# Editing a nanobody against an ArdC-like ssDNA-binding protein

The target was the ArdC-like ssDNA-binding domain-containing protein from *Aliarcobacter butzleri*.

Target sequence: MANVVELYLEAVEETVKGISVKGVNKPINGESSREYKGLNSLILFNAIAQNKFDSNKFYSQASLNSEESAYEIKSGEKGIMLFSSKLVETGEVRTKKNSTETYRVQERKLSYYYVFNENQIQLRKGNVA

Starting nanobody, numbered sequentially along the chain: QVQLVEYGGGSVQAGGYLRLSCVASGSSSRPDIMGWYRQAPGKERELVASIYNESYRRYADSVKGRFTISRDNAKNTVYLQMNSLKPEDTAVYYCAAFNFRDLDFPYWGQGTQVTVSS

Folding the sequences together gives this model.
Amino acid sequence: MANVVELYLEAVEETVKGISVKGVNKPINGESSREYKGLNSLILFNAIAQNKFDSNKFYSQASLNSEESAYEIKSGEKGIMLFSSKLVETGEVRTKKNSTETYRVQERKLSYYYVFNENQIQLRKGNVA
Amino acid sequence: QVQLVEYGGGSVQAGGYLRLSCVASGSSSRPDIMGWYRQAPGKERELVASIYNESYRRYADSVKGRFTISRDNAKNTVYLQMNSLKPEDTAVYYCAAFNFRDLDFPYWGQGTQVTVSS
């Protein structure tokens, strides 16, 4: 199983090789309309350019796989890997410097997930186009 | 918000060694990853070495066994020990820092020149 930190650094390497984003609308989450930021935004700009997508809207695999989704992923389409992180407790407790106070140790855990461009999805069978 | 300052660049003969360091300052949060990239004239910037926390390290194939990355989180400093230097190692070396909190773009230093002559 690939280490998520390695996948993240590979994505950084791809973005530092000089990706043109001129003339491309900023990628957004198609459900929330929120803009992607940082490395994820660059990954999606690159995906739009490489695949010649005509939409800046992206949808998570989890949302598309939901029974409630009107849309499904077209056969043969591959997701675009994005990254997220959150603080998690390690279980370790430490004492603050020069104090009897303690704190729970946290570390930031990196995860990845897949999104699909609007051009990679279609209405589920039985839905009206 | 994070400023990176590189030290230790210079000129050496092939077979020599250099030790680079990079001090991160500014924000109160520590970078999750620090690393070194390099760019030779006419080439793309490439990863040389990176370190996550104090233990997970990654190296470019071309430097494995010759370069060692290390980190002092208390000082927000990353080091690159470069041994057995070759003319092919000549490049501008950039320090980089990465923060997973917001997945922001990497912070970059201004770079330090390393020149290895035959």
């Amino acid at each position: 199983m690939a280490n998520v930190v390695e996948l993240y650094l590979e994505a950084v390497e791809e973005t530092v090789k000089g990706i043109s984003v001129k003339g491309v609308n900023k990628p957004i989450n198609g459900e929330s309309s929120r803009e992607y930021k940082g490395l994820n935004s660059l990954i999606l700009f690159n995906a739009i350019a490489q695949n010649k997508f005509d939409s800046n809207k992206f949808y998570s695999q989890a949302s598309l796989n939901s029974e409630e989704s009107a849309y499904e992923i077209k056969s043969g389409e591959k997701g675009i890997m994005l990254f997220s992180s959150k603080l998690v407790e390690t279980g370790e407790v430490r004492t603050k410097k020069n104090s009897t106070e303690t704190y729970r140790v946290q570390e930031r855990k990196l995860s990845y997930y897949y999104v699909f461009n609007e051009n990679q999805i279609q209405l589920r069978k039985g839905n009206v186009a | 918000q994070v400023q990176l300052v590189e030290y230790g660049g210079g000129s050496v003969q092939a077979g020599g060694y250099l030790r680079l360091s990079c001090v991160a300052s500014g924000s109160s949060s520590r970078p999750d990853i620090m690393g070194w990239y390099r760019q030779a004239p006419g080439k793309e910037r490439e990863l040389v070495a990176s370190i996550y926390n104090e233990s997970y390290r990654r190296y470019a194939d071309s430097v494995k066994g010759r370069f060692t990355i290390s980190r002092d989180n208390a000082k927000n400093t990353v080091y690159l020990q470069m041994n057995s230097l070759k003319p092919e190692d000549t490049a501008v070396y950039y320090c980089a820092a990465f923060n997973f909190r917001d997945l922001d773009f990497p912070y970059w230093g201004q770079g330090t020149q390393v020149t290895v002559s035959s």

All structures and binding effects below were computed, and none was measured.

## 1. F100D and R101M

F100D with R101M came out behind the starting design in the prediction. In the binder's CDR3, Phe100 had rested against target Tyr8, Arg108 and Leu110, with a backbone hydrogen bond to Ser85. Binder Arg101 had sat beside the similarly charged Arg108. The variant could not be placed reliably. Methionine removed a charge conflict, but trading a large ring for a small acid may have cost more.

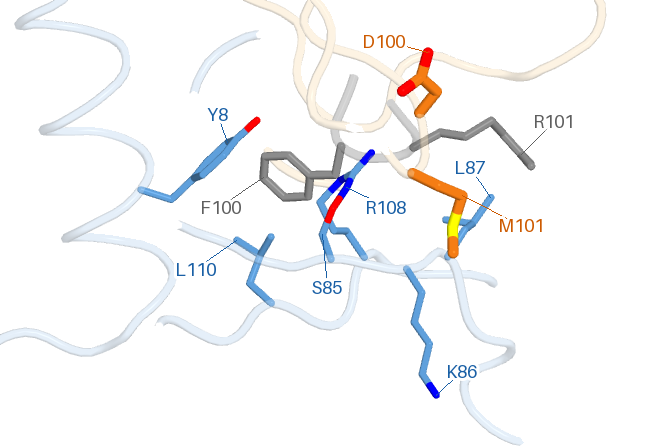
R101M and F100D near target Tyr8, Arg108 and Leu110, with old side chains gray, new ones orange and target residues blue. Each close-up shows one of several predicted models, with close polar atoms joined by dashes; only those that persist from model to model count as bonds in the text.

## 2. F100Y, L103A and D104W

The prediction put F100Y, L103A and D104W behind the starting design. In CDR3, Leu103 had leaned on target Phe83 and made a backbone hydrogen bond with Leu39, while binder Asp104 had only grazed the target. No dependable pose emerged. Lost packing from alanine, tyrosine's added hydroxyl or tryptophan's bulk could each have contributed.

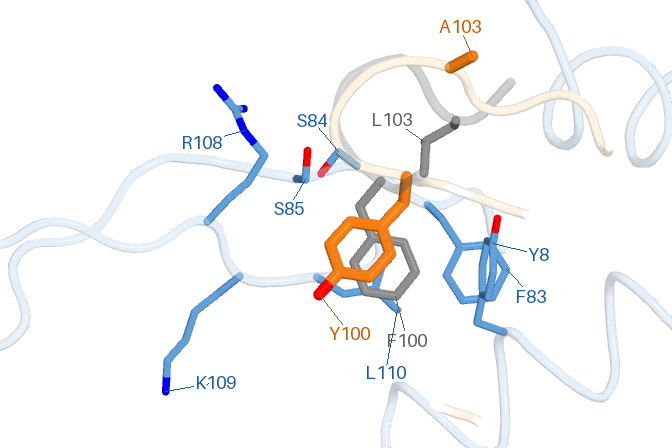
F100Y and L103A near target Tyr8, Phe83 and Leu110.

## 3. N99F, R101I and L103I

With N99F, R101I and L103I, the variant came out far ahead in the prediction and became the incumbent. Binder Ile101 kept the contact with target Arg108 without bringing a second positive charge. Ile103 preserved the backbone bond and extended its packing from target Phe83 to Leu39 and Ser84, suggesting that branching near the backbone suited this spot. Binder Phe99 merely brushed target Tyr8, where asparagine had made no lasting contact. The credit could not be divided among the edits.

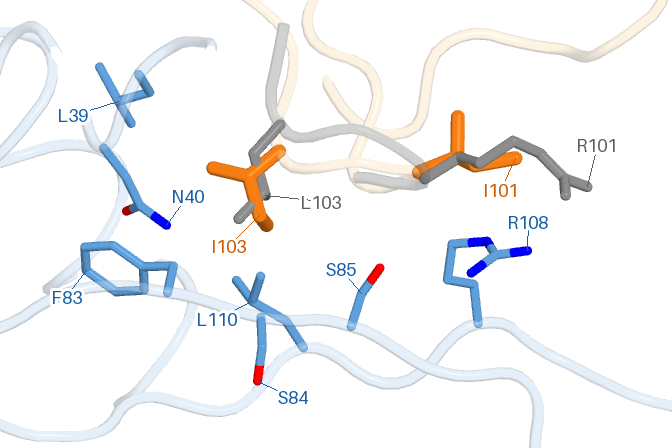
L103I and R101I near target Leu39, Phe83, Ser84 and Arg108.

## 4. I33L and Y52T

I33L with Y52T finished about level with the incumbent in the prediction and was not kept. In CDR1, Leu33 retained isoleucine's contacts with target Tyr8 and Leu9 and added Val5. In CDR2, the shorter Thr52 lost tyrosine's hold on that same valine, so the changes may have offset each other. Binder Glu54 also drew near the like-charged target Glu107.

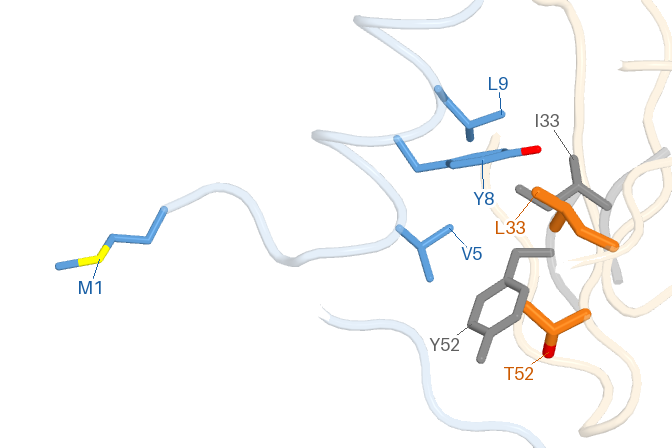
I33L and Y52T near target Val5, Tyr8 and Leu9.

## 5. I101R and I103F

I101R and I103F fell far behind the incumbent in the prediction. Binder Arg101 still lay against target Arg108, probably an uncomfortable pairing of positive charges. Phe103 kept the backbone bond to target Leu39 but no longer packed against it, reaching Tyr8, Ser85 and Leu110 instead. Binder Phe100 already used those residues, so the wider reach may have meant crowding.

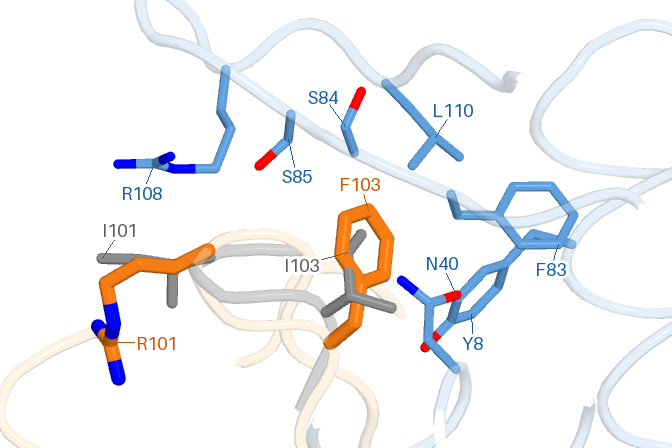
I103F and I101R near target Tyr8, Phe83, Arg108 and Leu110.

## 6. S50R and D102N

The variant carrying S50R and D102N came out behind in the prediction. Where CDR2's Ser50 had skimmed target Leu9, arginine pressed against it and formed a salt bridge with Glu6, as did binder Arg58. In CDR3, residue 102 stayed in marginal contact with target Ser85. These contacts did not explain the setback.

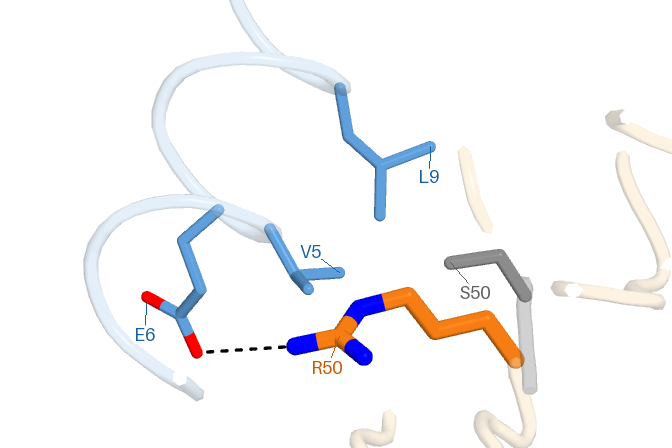
S50R near target Val5, Glu6 and Leu9.

## 7. I33V, F100S and I103V

Together, I33V, F100S and I103V trailed the incumbent in the prediction. Binder Val33 held on to target Tyr8 and Leu9, but Ser100 lost the ring's packing and the backbone bond to Ser85. Val103 lost its own backbone bond and only grazed target Gly38 and Leu39. The binder shifted, and its Ile101 left target Arg108. The smaller side chains apparently could not anchor CDR3.

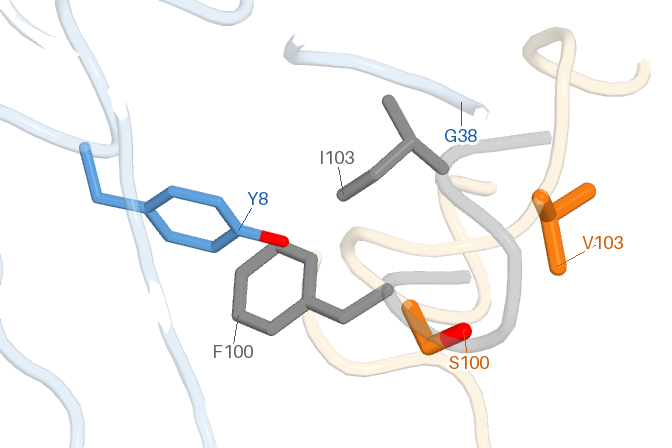
I103V and F100S near target Tyr8 and Gly38, with the old binder laid onto the new pose.

## 8. S50Y and Y52I

S50Y plus Y52I roughly tied in the prediction, leaving the incumbent in place. Binder Tyr50 covered target Val5 and Leu9, and Ile52 took over the old tyrosine's contact with Val5. Framework Glu44 gained a salt bridge with target Lys17, but binder Ile33 lost Tyr8 and Leu9. Packing along the target helix seemed to have been redistributed with little net gain.

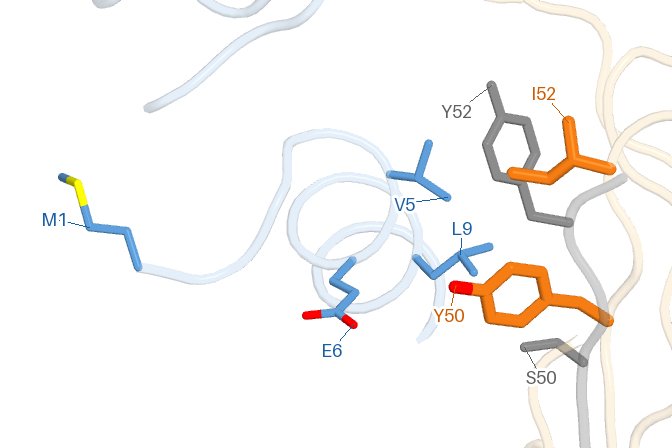
S50Y and Y52I near target Val5, Glu6 and Leu9.

## 9. Y56L, F100Y and I103Y

Y56L, F100Y and I103Y left the variant far behind in the prediction. CDR2's Tyr56 had touched target Ala2, while binder Phe100 and Ile103 had nestled against the target's strands. No trustworthy pose was found. Hydroxyl-bearing rings may have fitted that largely nonpolar patch poorly, though the effect of Y56L could not be separated.

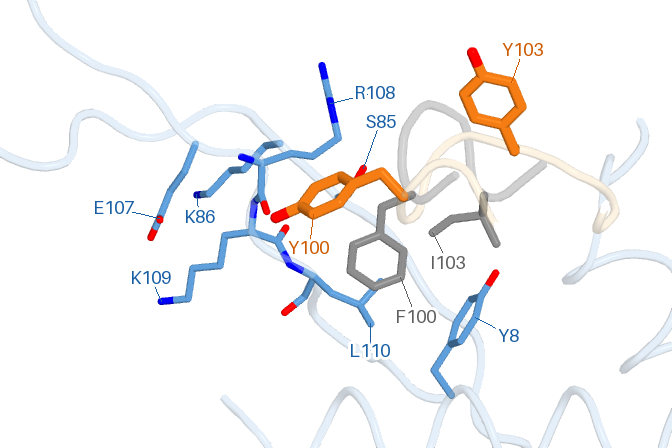
I103Y and F100Y near target Tyr8, Arg108 and Leu110, with the variant laid onto the earlier design's pose.

## 10. F98H and F105V

F98H and F105V came out ahead in the prediction, and both were carried forward. In CDR3, His98 kept phenylalanine's packing on target Tyr8 and Val12 and added a hydrogen bond to Tyr8. Val105 reached target Gly38 and Leu42 just as the larger ring had. The new bond, the trimmer fit or both could have helped.

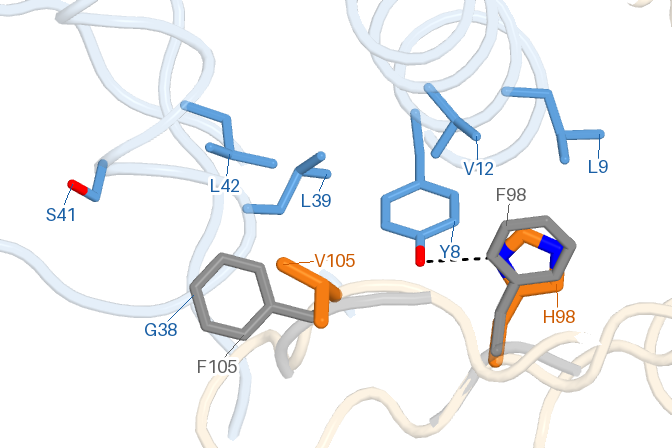
F105V and F98H near target Tyr8, Val12, Gly38 and Leu42.

## 11. Y52T, I101T and I103S

The prediction placed Y52T, I101T and I103S far behind the new incumbent. Binder Thr101 still met target Arg108, but Thr52 hardly reached Val5. Ser103 lost all steady contact, including the backbone bond to target Leu39, and binder Ile33 came away from Tyr8 and Leu9. A small polar residue at 103 probably gave the loop too little support.

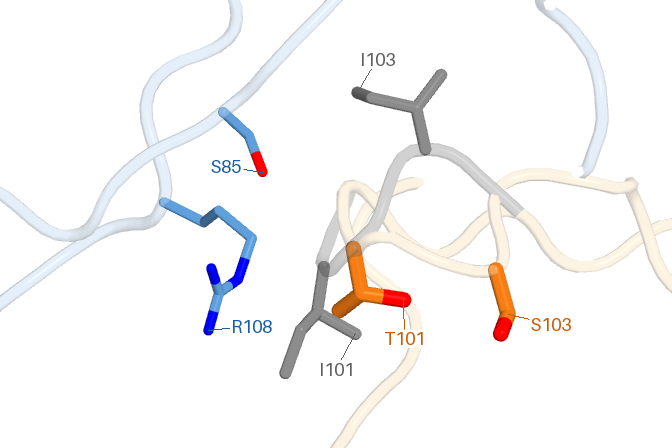
I103S and I101T near target Ser85 and Arg108, with the old binder laid onto the new pose.

## 12. I103L and V105F

I103L with V105F, both returns to starting residues, landed far behind in the prediction. Binder Leu103 kept the backbone bond but traded packing on target Leu39 for Leu110. Phe105 touched target Gly38 and Leu42, as valine had. The contact changes were modest for so large a drop, which hinted that side-chain shape mattered at one or both positions.

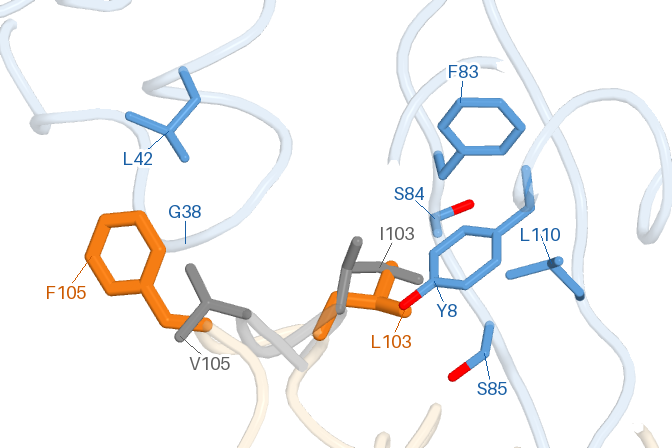
I103L and V105F near target Gly38, Leu42, Phe83 and Leu110.

## 13. R58L and I101Y

R58L and I101Y came out behind the incumbent in the prediction. In CDR2, Arg58 had lain against target Leu9, whereas leucine met Glu6, an acid it could not pair with. Binder Tyr101 made only glancing contact with target Arg108. Either the lost charge near an acidic helix or the looser packing could have been responsible.

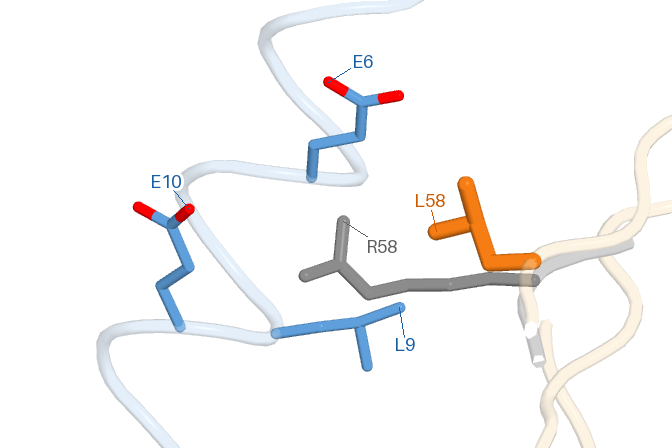
R58L near target Glu6, Leu9 and Glu10.

## 14. Y56S and D104L

Y56S with D104L moved ahead in the prediction and became the incumbent. Binder Tyr56 had packed against target Val5 and Glu6 and hydrogen-bonded to the latter, while serine made no lasting contact. Binder Leu104, like the aspartate before it, only brushed target Tyr8 and Leu39. The contacts did not account for the gain, although removing a charge beside nonpolar residues may have helped.

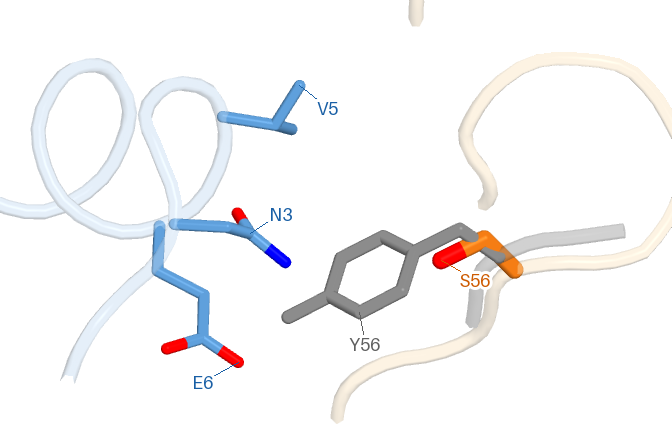
Y56S near target Asn3, Val5 and Glu6.

## 15. Y52I, I101L and V105T

Y52I, I101L and V105T came out far behind in the prediction. The original side chains had contacted target Val5, Arg108 and the Gly38/Leu42 patch, respectively, and the variant had no reliable pose. Y52I had been tolerated alongside S50Y, which cast some suspicion on leucine's different branching or threonine's polarity without settling the cause.

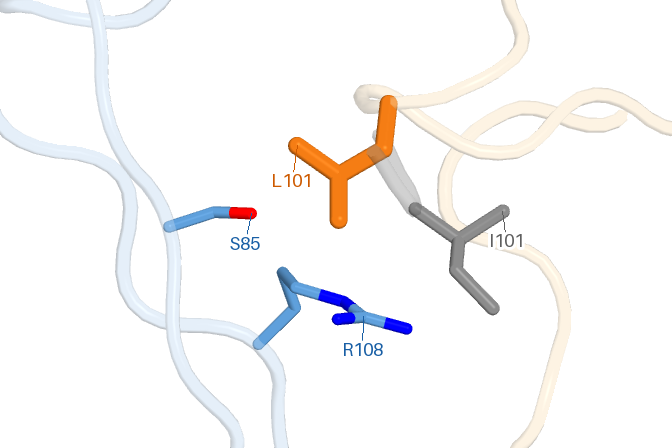
I101L near target Ser85 and Arg108.

## What the predictions favored

Variant 14 was the best overall, finishing far ahead of the start in the prediction with a confidently modelled interface. It carried Y56S, F98H, N99F, R101I, L103I, D104L and F105V.

Final sequence: QVQLVEYGGGSVQAGGYLRLSCVASGSSSRPDIMGWYRQAPGKERELVASIYNESSRRYADSVKGRFTISRDNAKNTVYLQMNSLKPEDTAVYYCAAHFFIDILVPYWGQGTQVTVSS

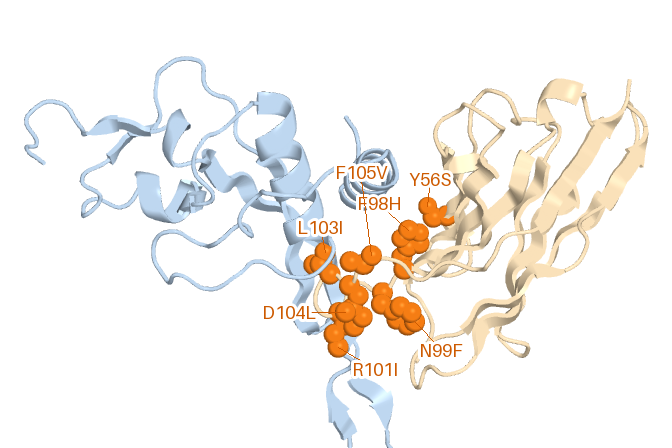
The final complex, with the target pale blue, the binder pale orange and side chains that differ from the start as orange spheres.

The predictions favored a closely fitted, mostly nonpolar CDR3. That meant Phe100 against target Tyr8, Arg108 and Leu110, uncharged Ile101 beside Arg108, and Ile103 against Leu39, Phe83 and Ser84, with backbone bonds to Ser85 and Leu39. They also favored the combination of a hydrogen-bonding His98 at target Tyr8 and a compact Val105 at Gly38 and Leu42.

Along the target's first helix, binder Ile33 and Tyr52 supplied nonpolar packing that tolerated some rearrangement, Arg58 paired with target Glu10, and framework Trp108 covered target Val16. Binder position 56 did not need a ring.

The changes to avoid, all judged from combined edits, were replacing Phe100, putting a positive charge back at 101, and making 103 smaller, aromatic or differently branched. Extra contacts alone did not guarantee better predicted binding.